The starting design is a 70-residue minibinder with three helices and a short strand, set against the large ribosomal subunit protein eL18 from Candidatus Heimdallarchaeota.

Target sequence: MPKRTGPTDSNLIEVINLLKKLSSEHDVQIWKTVAEKLEKPRRQRATVNLSKINRYVNNDEIAVVPGSVLSSGVLDHPVTIAALRFSENAKAKIADSNSKMMTLTELIKNPPEPKKVKIIV

Starting design: SEEEYQEFKRDLREALQGFSEETQERVMSFAKRLHRDYKNNPEVLKLARAIMLFLLRNGVEFEVVFLNDQ

The predicted pose of the binder on its target:
């Protein structure tokens, strides 16, 4: 059976298409550059486990991961997490902790209200 | 890459207009460290830079957490 590249292949295509549309609407060159890079073969991206998010991101704060969220560890308080991808186990753990997850595209289309944002790299 | 960094810093200073001097200094420090630590990982670097500019242009402050400090 072909190795699963993850649920993100179709999600990545959707993100790329939305970034292209949003960059056209905002005419921001940096968004066009990001979209072009995401279209290329997979390169090493940030990977962040839930344990690190739990340690560094407080209640009602927003974690923004420029890459993938993996499921190692626990979330023991509610957070909002934006990322390119979430592993299936990470999705389940986020739901179980009354936390919220979103794609980077959702974050861009609905910029956060005044909350503390932490970019995890 | 160094040219991209200088261009990013110019964009960042422009987007930081209207924020406190403390915020401007903190964000420029994040930019410097991000460039230093991630110049060999351009996907992370470019995406993080885009997120930073986006947030600032929407009036949103942020911190950058560097996990490699662990």
């Amino acid at each position: 059976m072909p190795k699963r590249t993850g649920p993100t292949d179709s999600n990545l295509i959707e993100v790329i298409n939305l970034l292209k549309k949003l960059s056209s609407e905002h005419d921001v060159q940096i968004w066009k550059t990001v979209a072009e890079k995401l279209e290329k073969p997979r390169r090493q991206r940030a990977t962040v486990n839930l344990s690190k998010i739990n340690r560094y991101v407080n209640n009602d704060e927003i974690a923004v991961v420029p890459g993938s969220v993996l499921s190692s560890g626990v979330l023991d308080h509610p957070v909002t997490i934006a990322a390119l991808r979430f592993s299936e186990n990470a999705k389940a753990k986020i739901a179980d902790s009354n936390s919220k997850m979103m794609t980077l595209t959702e974050l861009i289309k609905n910029p956060p209200e005044p909350k503390k944002v932490k970019i995890i790299v | 890459s160094e040219e991209e960094y200088q261009e990013f810093k110019r964009d960042l200073r422009e987007a930081l207009q209207g924020f406190s001097e403390e915020t401007q200094e903190r964000v420029m420090s994040f930019a410097k460290r991000l460039h230093r630590d991630y110049k060999n990982n351009p996907e992370v670097l470019k995406l993080a830079r885009a997120i930073m500019l986006f947030l600032l242009r929407n009036g949103v402050e942020f911190e950058v957490v560097f996990l490699n400090d662990q």

Every structure and binding outcome here is a computed estimate, plausible but not measured.

The binder's third helix lays Leu47, Ala50, Ile51 and Phe54 across a hydrophobic target surface that includes Trp31, Val64, Pro66 and Ile108. Its strand runs beside the target's C-terminal strand, with binder Glu63, Val65 and Leu67 forming backbone hydrogen bonds to target Val117, Ile119 and Val121. Each round makes changes to the best design so far, called the parent.

Round 1 tries K46Y and F54V in the third helix. Lys46 only grazes target Thr33 and Val34, while Phe54 rests on target Ile108 and Pro111. If the binder takes on both changes, its engagement with the target is predicted to be enhanced. Tyr46 lies against target Val34, Lys37 and Leu38, and Val54 meets target Trp31 and Ile108. The tyrosine ring may cover nonpolar surface that lysine leaves open, though either change could be responsible. This design becomes the parent.

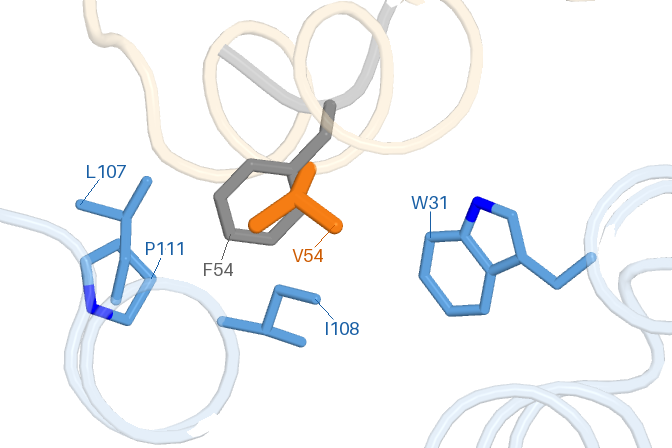
F54V beside target Trp31, Ile108 and Pro111, with the old side chain gray, the new one orange and target residues blue. Dashes in these pictures mark polar contacts in a single prediction; the description keeps to bonds found in a majority of the models.

Round 2 makes L47W and A48F in the same helix. Leu47 sits against target Leu38, Pro66 and Leu104, and Ala48 just reaches that proline. According to the prediction, the pair makes the binder far worse at holding the target. Trp47 adds target Val15, Val34 and Leu84, and Phe48 reaches target Ile119 and Val121. More contact need not mean a better fit, and two large rings probably crowd this face. The parent stays.

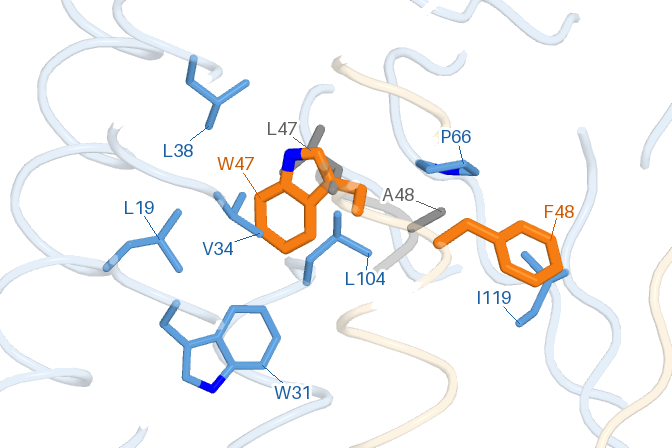
L47W and A48F among target Val34, Leu38, Pro66, Leu104 and Ile119.

Round 3 brings two loop changes, N41H and L67V. Asn41 brushes target Gln44, while Leu67 touches target Val48, Lys52, Tyr56, Ile120 and Val121. Predicted binding goes up against the parent. His41 remains at the fringe, and Val67 keeps target Lys52, Tyr56 and Ile120 along with the backbone pairing. Next door, binder Asn68 gains hydrogen bonds to target Thr47 and Val121. The tail may settle more comfortably, but the contacts do not establish the cause. Both changes carry forward into the new parent.

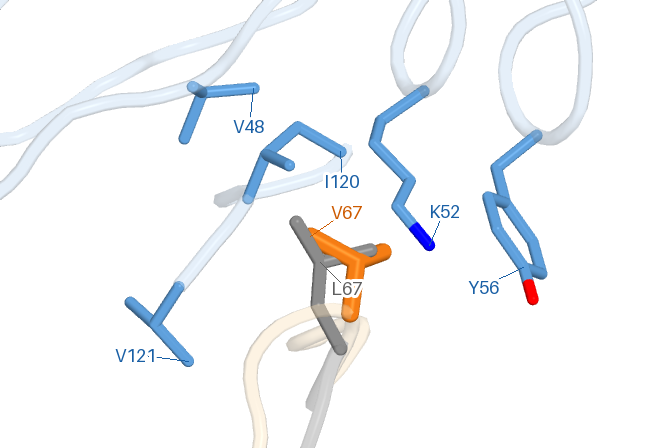
L67V with target Val48, Lys52, Tyr56, Ile120 and Val121.

Round 4 tests E4S and Y38S. Glu4, in the first helix, forms a salt bridge with target Lys37, and the loop residue Tyr38 leans on target Val121. With both serines, engagement is expected to be preserved. Ser4 hardly reaches the lysine and Ser38 has no lasting contact, which suggests that neither original interaction carries much load. The parent is kept.

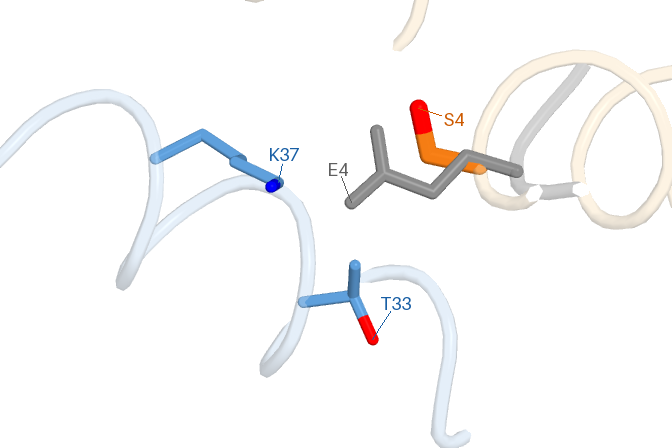
E4S near target Thr33 and Lys37.

Round 5 pairs P42V, at the start of the third helix, with V64L in the strand. Binder Pro42 touches target Arg42, and binder Val64 touches target Ile119. The prediction leaves the binder no better or worse at holding the target. Each new side chain keeps the same partner, so these sites seem to accept modest nonpolar swaps. Neither is adopted.

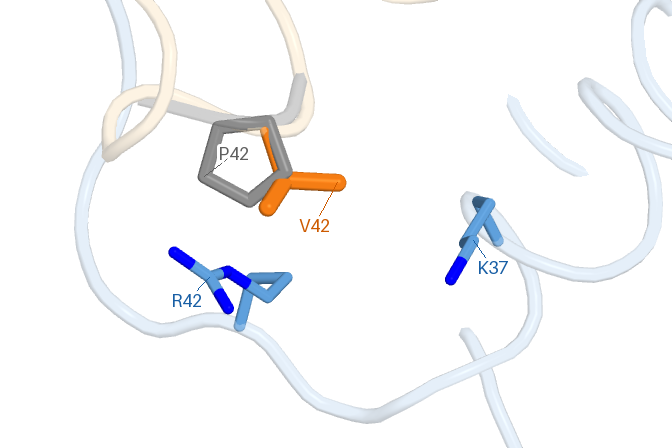
P42V beside target Lys37 and Arg42.

Round 6 puts A50I and I51W in the middle of the third helix. Ala50 contacts target Leu19, and Ile51 nestles against target Val64, Leu104 and Ile119. Computed binding falls far below the parent's. The binder shifts on the target, with Ile50 now on target Val34 and Leu38, and Trp51 reaching as far as target Ala82 and Ala83. The added bulk plausibly keeps the helix from seating as before. Both changes are dropped.

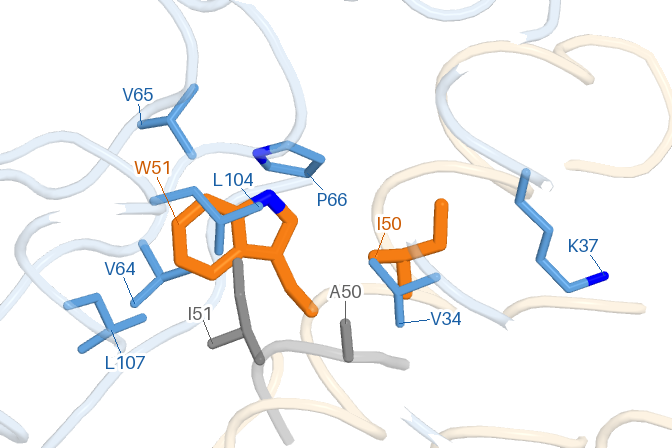
I51W and A50I among target Val34, Val64, Pro66, Leu104 and Leu107.

Round 7 applies Y46K and V54F, restoring two starting residues. Tyr46 covers target Val34, Lys37 and Leu38, and Val54 touches target Trp31 and Ile108. If the binder takes these on, its modelled engagement is impaired. Lys46 meets target Thr33 and Val34 but misses the other two tyrosine partners, while Phe54 adds target Pro111. This supports the round 1 pair without separating its members, and the parent stands.

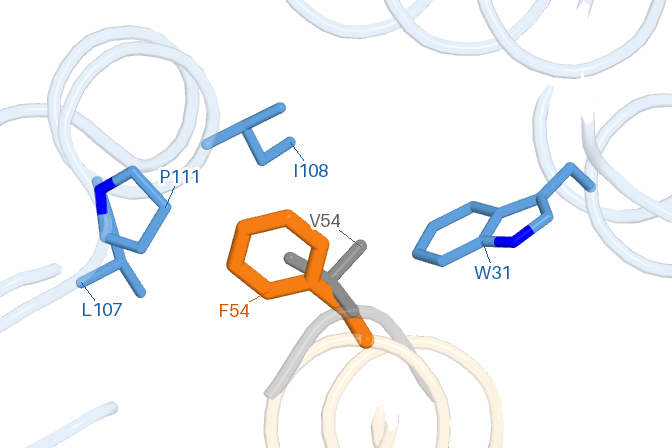
V54F with target Trp31, Leu107, Ile108 and Pro111.

Round 8 tries Y46R and A50S, replacing the ring over target Val34, Lys37 and Leu38 and the methyl group against target Leu19. According to the prediction, the binder becomes worse at holding the target. Arg46 touches target Thr33 and brings its positive charge near target Lys37, while Ser50 makes a backbone hydrogen bond with target Trp31. Repulsion and lost nonpolar packing are both likely costs. The parent remains.

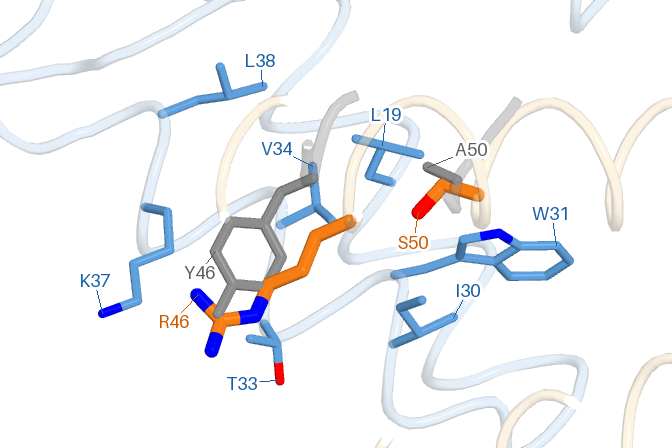
Y46R and A50S near target Leu19, Trp31, Thr33, Val34, Lys37 and Leu38.

Round 9 combines E43R and Y46Q. Glu43, early in the third helix, forms a salt bridge with target Arg85, and Tyr46 occupies its patch around target Val34. Predicted binding is down against the parent. Arg43 finds target Leu12, Leu38, Arg42 and the Lys40 backbone, but sits close to positively charged target Arg45. Gln46 retains only target Lys37. Reversing a charge beside a basic surface may hurt, as may losing the ring, and neither change is kept.

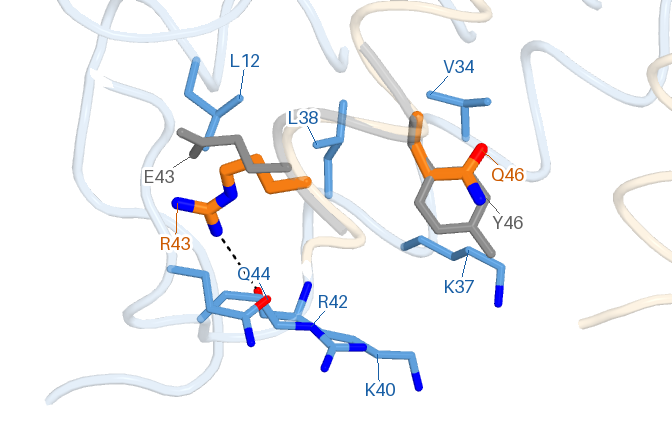
E43R and Y46Q among target Leu12, Val34, Lys37, Leu38, Lys40 and Arg42.

Round 10 makes H41E and V54F. His41 skims target Gln44, and Val54 sits on target Trp31 and Ile108. With this pair, engagement is expected to be impaired. Glu41 has no stable partner, Phe54 trades target Trp31 for Pro111, and binder Tyr46 loses target Leu38. Phenylalanine has now appeared in two setbacks, hinting that valine fits better here, though it was never changed alone. The parent is unchanged.

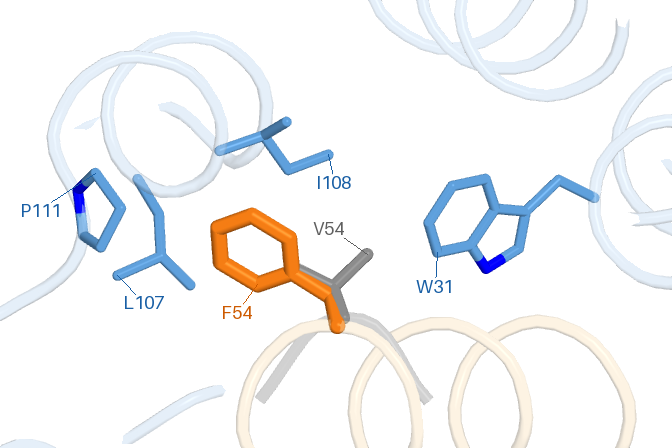
V54F against target Trp31, Leu107, Ile108 and Pro111.

Round 11 introduces I51F and L53F in the third helix. Ile51 contacts target Val64, Leu104 and Ile119, and Leu53 lies on target Ile30 and Trp31. The prediction makes the binder much worse at holding the target. Phe51 gives up target Ile119 for Leu107 and Ile108, Phe53 adds target Val28, and binder Leu47 loses target Leu104. Together with round 6, this suggests that an aromatic ring fits poorly at binder position 51. The pair is discarded.

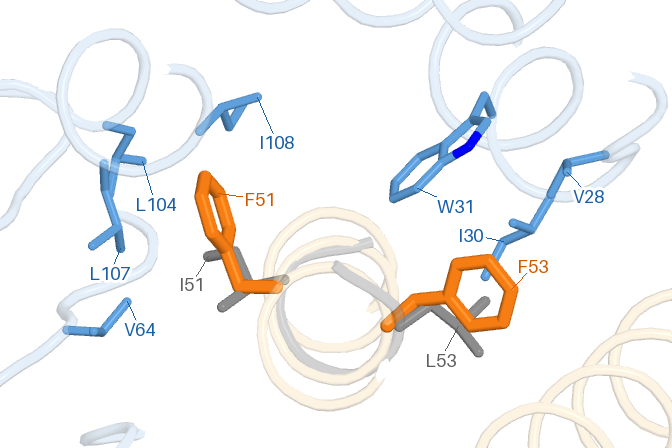
I51F and L53F with target Val28, Ile30, Trp31, Val64, Leu104 and Ile108.

Round 12 tests A50L in the third helix and E63Q in the strand. Ala50 touches target Leu19, and Glu63 forms a salt bridge with target Lys116. Computed binding is flat against the parent, which stays. Leu50 keeps target Leu19 and adds Trp31, although binder Val54 and Arg57 lose that tryptophan, perhaps an even trade. Gln63 gives up the salt bridge but maintains the backbone pairing.

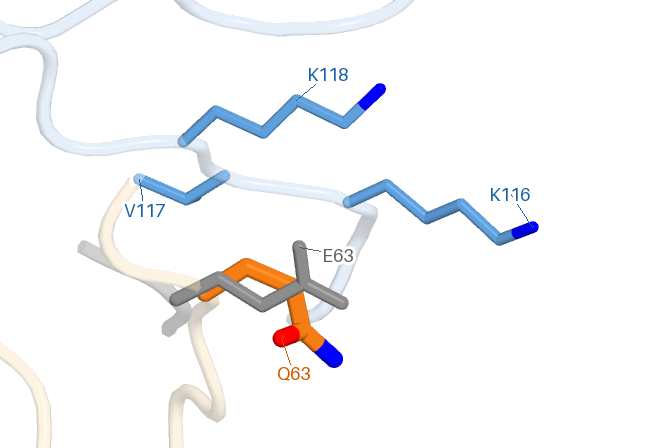
E63Q beside target Lys116, Val117 and Lys118.

Round 13 brings F8H and F62Y. Phe8, in the first helix, grazes target Ile30, and Phe62, just before the strand, rests on target Val117 and Ile119. If the binder takes on both, its engagement is predicted to be impaired. Both new residues keep the old partners, while binder Val67 and Asn68 lose some contacts farther along. The added polarity might be unwelcome, but the contacts offer no clear explanation. The parent is retained.

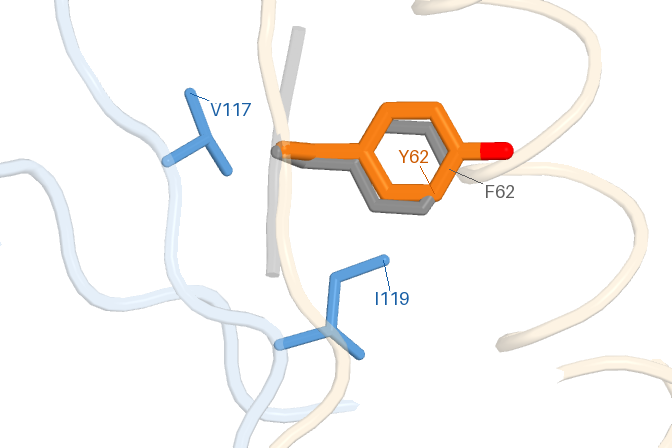
F62Y with target Val117 and Ile119.

Round 14 pairs R57M with E63Q. Arg57, late in the third helix, lies against target Trp31, and Glu63 pairs with the charge of target Lys116. According to the prediction, the binder holds the target about as well as before. Met57 still touches the tryptophan and Gln63 keeps its backbone hydrogen bonds, so neither charge appears essential. The parent carries on.

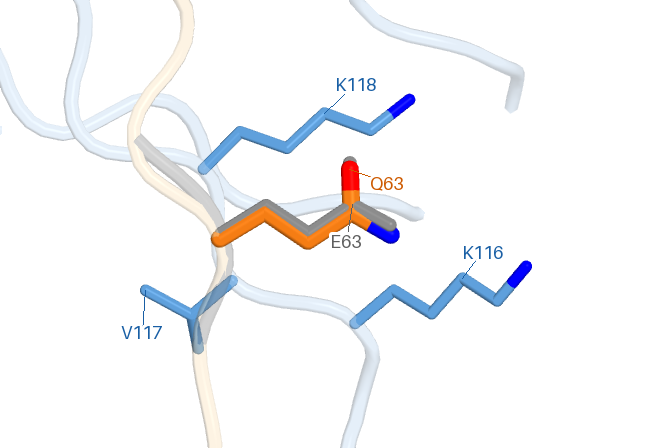
E63Q alongside target Lys116, Val117 and Lys118.

Round 15 makes A48Q and N58E in the third helix. Ala48 lightly touches target Pro66, and Asn58 sits on target Pro111. Predicted binding drops far below the parent's. Gln48 reaches target Ile119, Glu58 stays on its proline, and binder Leu34, Val67 and Asn68 each lose contact with part of the target. As in round 2, position 48 may lack room for a larger side chain, though the new charge could also contribute. Both are set aside.

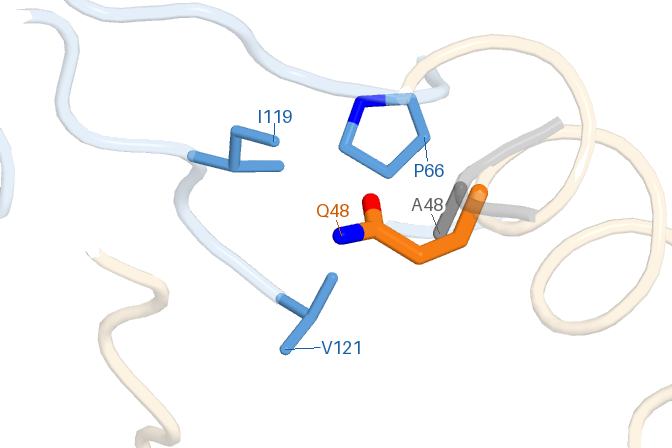
A48Q near target Pro66, Ile119 and Val121.

Round 16 tries L34F and V67M. Leu34, in the second helix, touches target Val121, and Val67 contacts target Lys52, Tyr56 and Ile120. With these changes, modelled engagement is preserved. Both new side chains rest on target Val121. Binder Asn68 loses its hydrogen bonds to the target, while binder Phe66 gains one from its backbone to target Lys52. The tail seems to have more than one workable arrangement, and the parent stays.

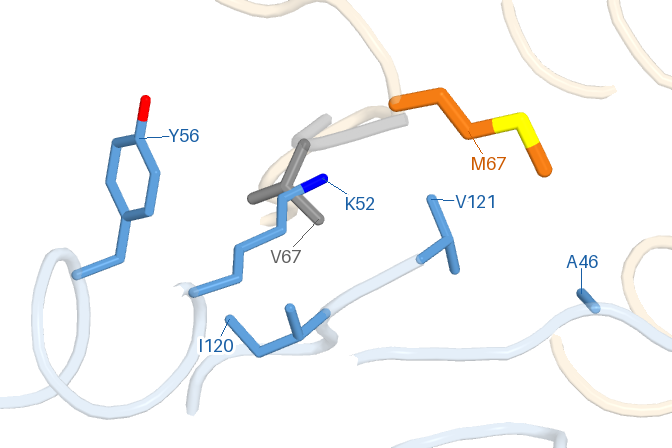
V67M among target Ala46, Lys52, Tyr56, Ile120 and Val121.

Round 17 combines L55I in the third helix with E61K in the following loop. Leu55 only brushes target Pro112, Val117 and Ile119, and Glu61 skims target Lys115 and Val117. The prediction makes the binder far worse at holding the target. Ile55 presses on target Val117 and Lys61 pairs with its backbone, but binder Ile51 loses target Ile119 and binder Glu43 loses its salt bridge. Isoleucine's branching near the backbone might disturb the helix, or lysine might be unwelcome beside a lysine-rich target loop. Neither change is kept.

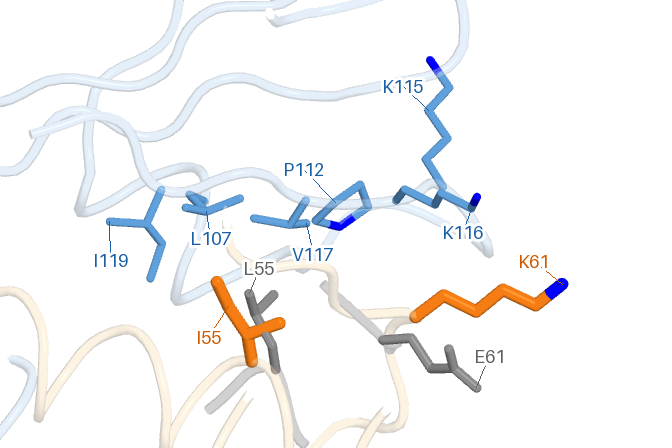
L55I and E61K with target Pro112, Lys115, Lys116, Val117 and Ile119.

The best design overall is the one from round 3. It carries N41H, K46Y, F54V and L67V, and is predicted to bind far better than the start, with a confidently modelled interface.

Final design: SEEEYQEFKRDLREALQGFSEETQERVMSFAKRLHRDYKNHPEVLYLARAIMLVLLRNGVEFEVVFVNDQ

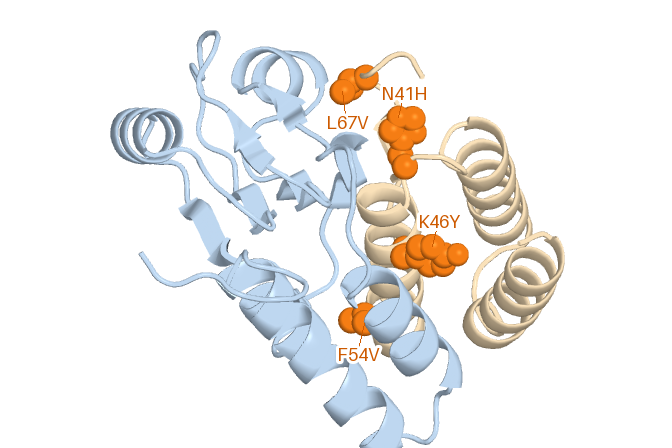
The whole final complex, with the target pale blue, the binder pale orange and the side chains that differ from the start as orange spheres.

For this target, the predictions favor a closely fitted hydrophobic helix together with a paired strand. On the helix, they favor binder Tyr46 over target Val34, Lys37 and Leu38, medium aliphatic side chains at binder positions 47 and 51 around target Leu104, a small Ala48, and a compact Val54 against target Trp31 and Ile108. An acidic residue at binder position 43 appears to suit the basic surface nearby. Along the strand, binder positions 63, 65 and 67 supply backbone hydrogen bonds to target Val117, Ile119 and Val121, supported by nonpolar side chains at binder positions 62, 64 and 65. The salt bridges from binder Glu4 and Glu63 look dispensable, and binder positions 34, 42, 50, 57, 64 and 67 each tolerate at least one nonpolar alternative.

The predictions disfavor aromatic bulk at binder positions 47 and 51, larger residues at 48, flexible polar residues in place of Tyr46, and positive charges near target Lys37 or Arg45. They also favor leaving binder Leu55 and Glu61, and Phe8 and Phe62, as they are. Because every change came with a partner, these preferences are inferences, firmest where several rounds agree.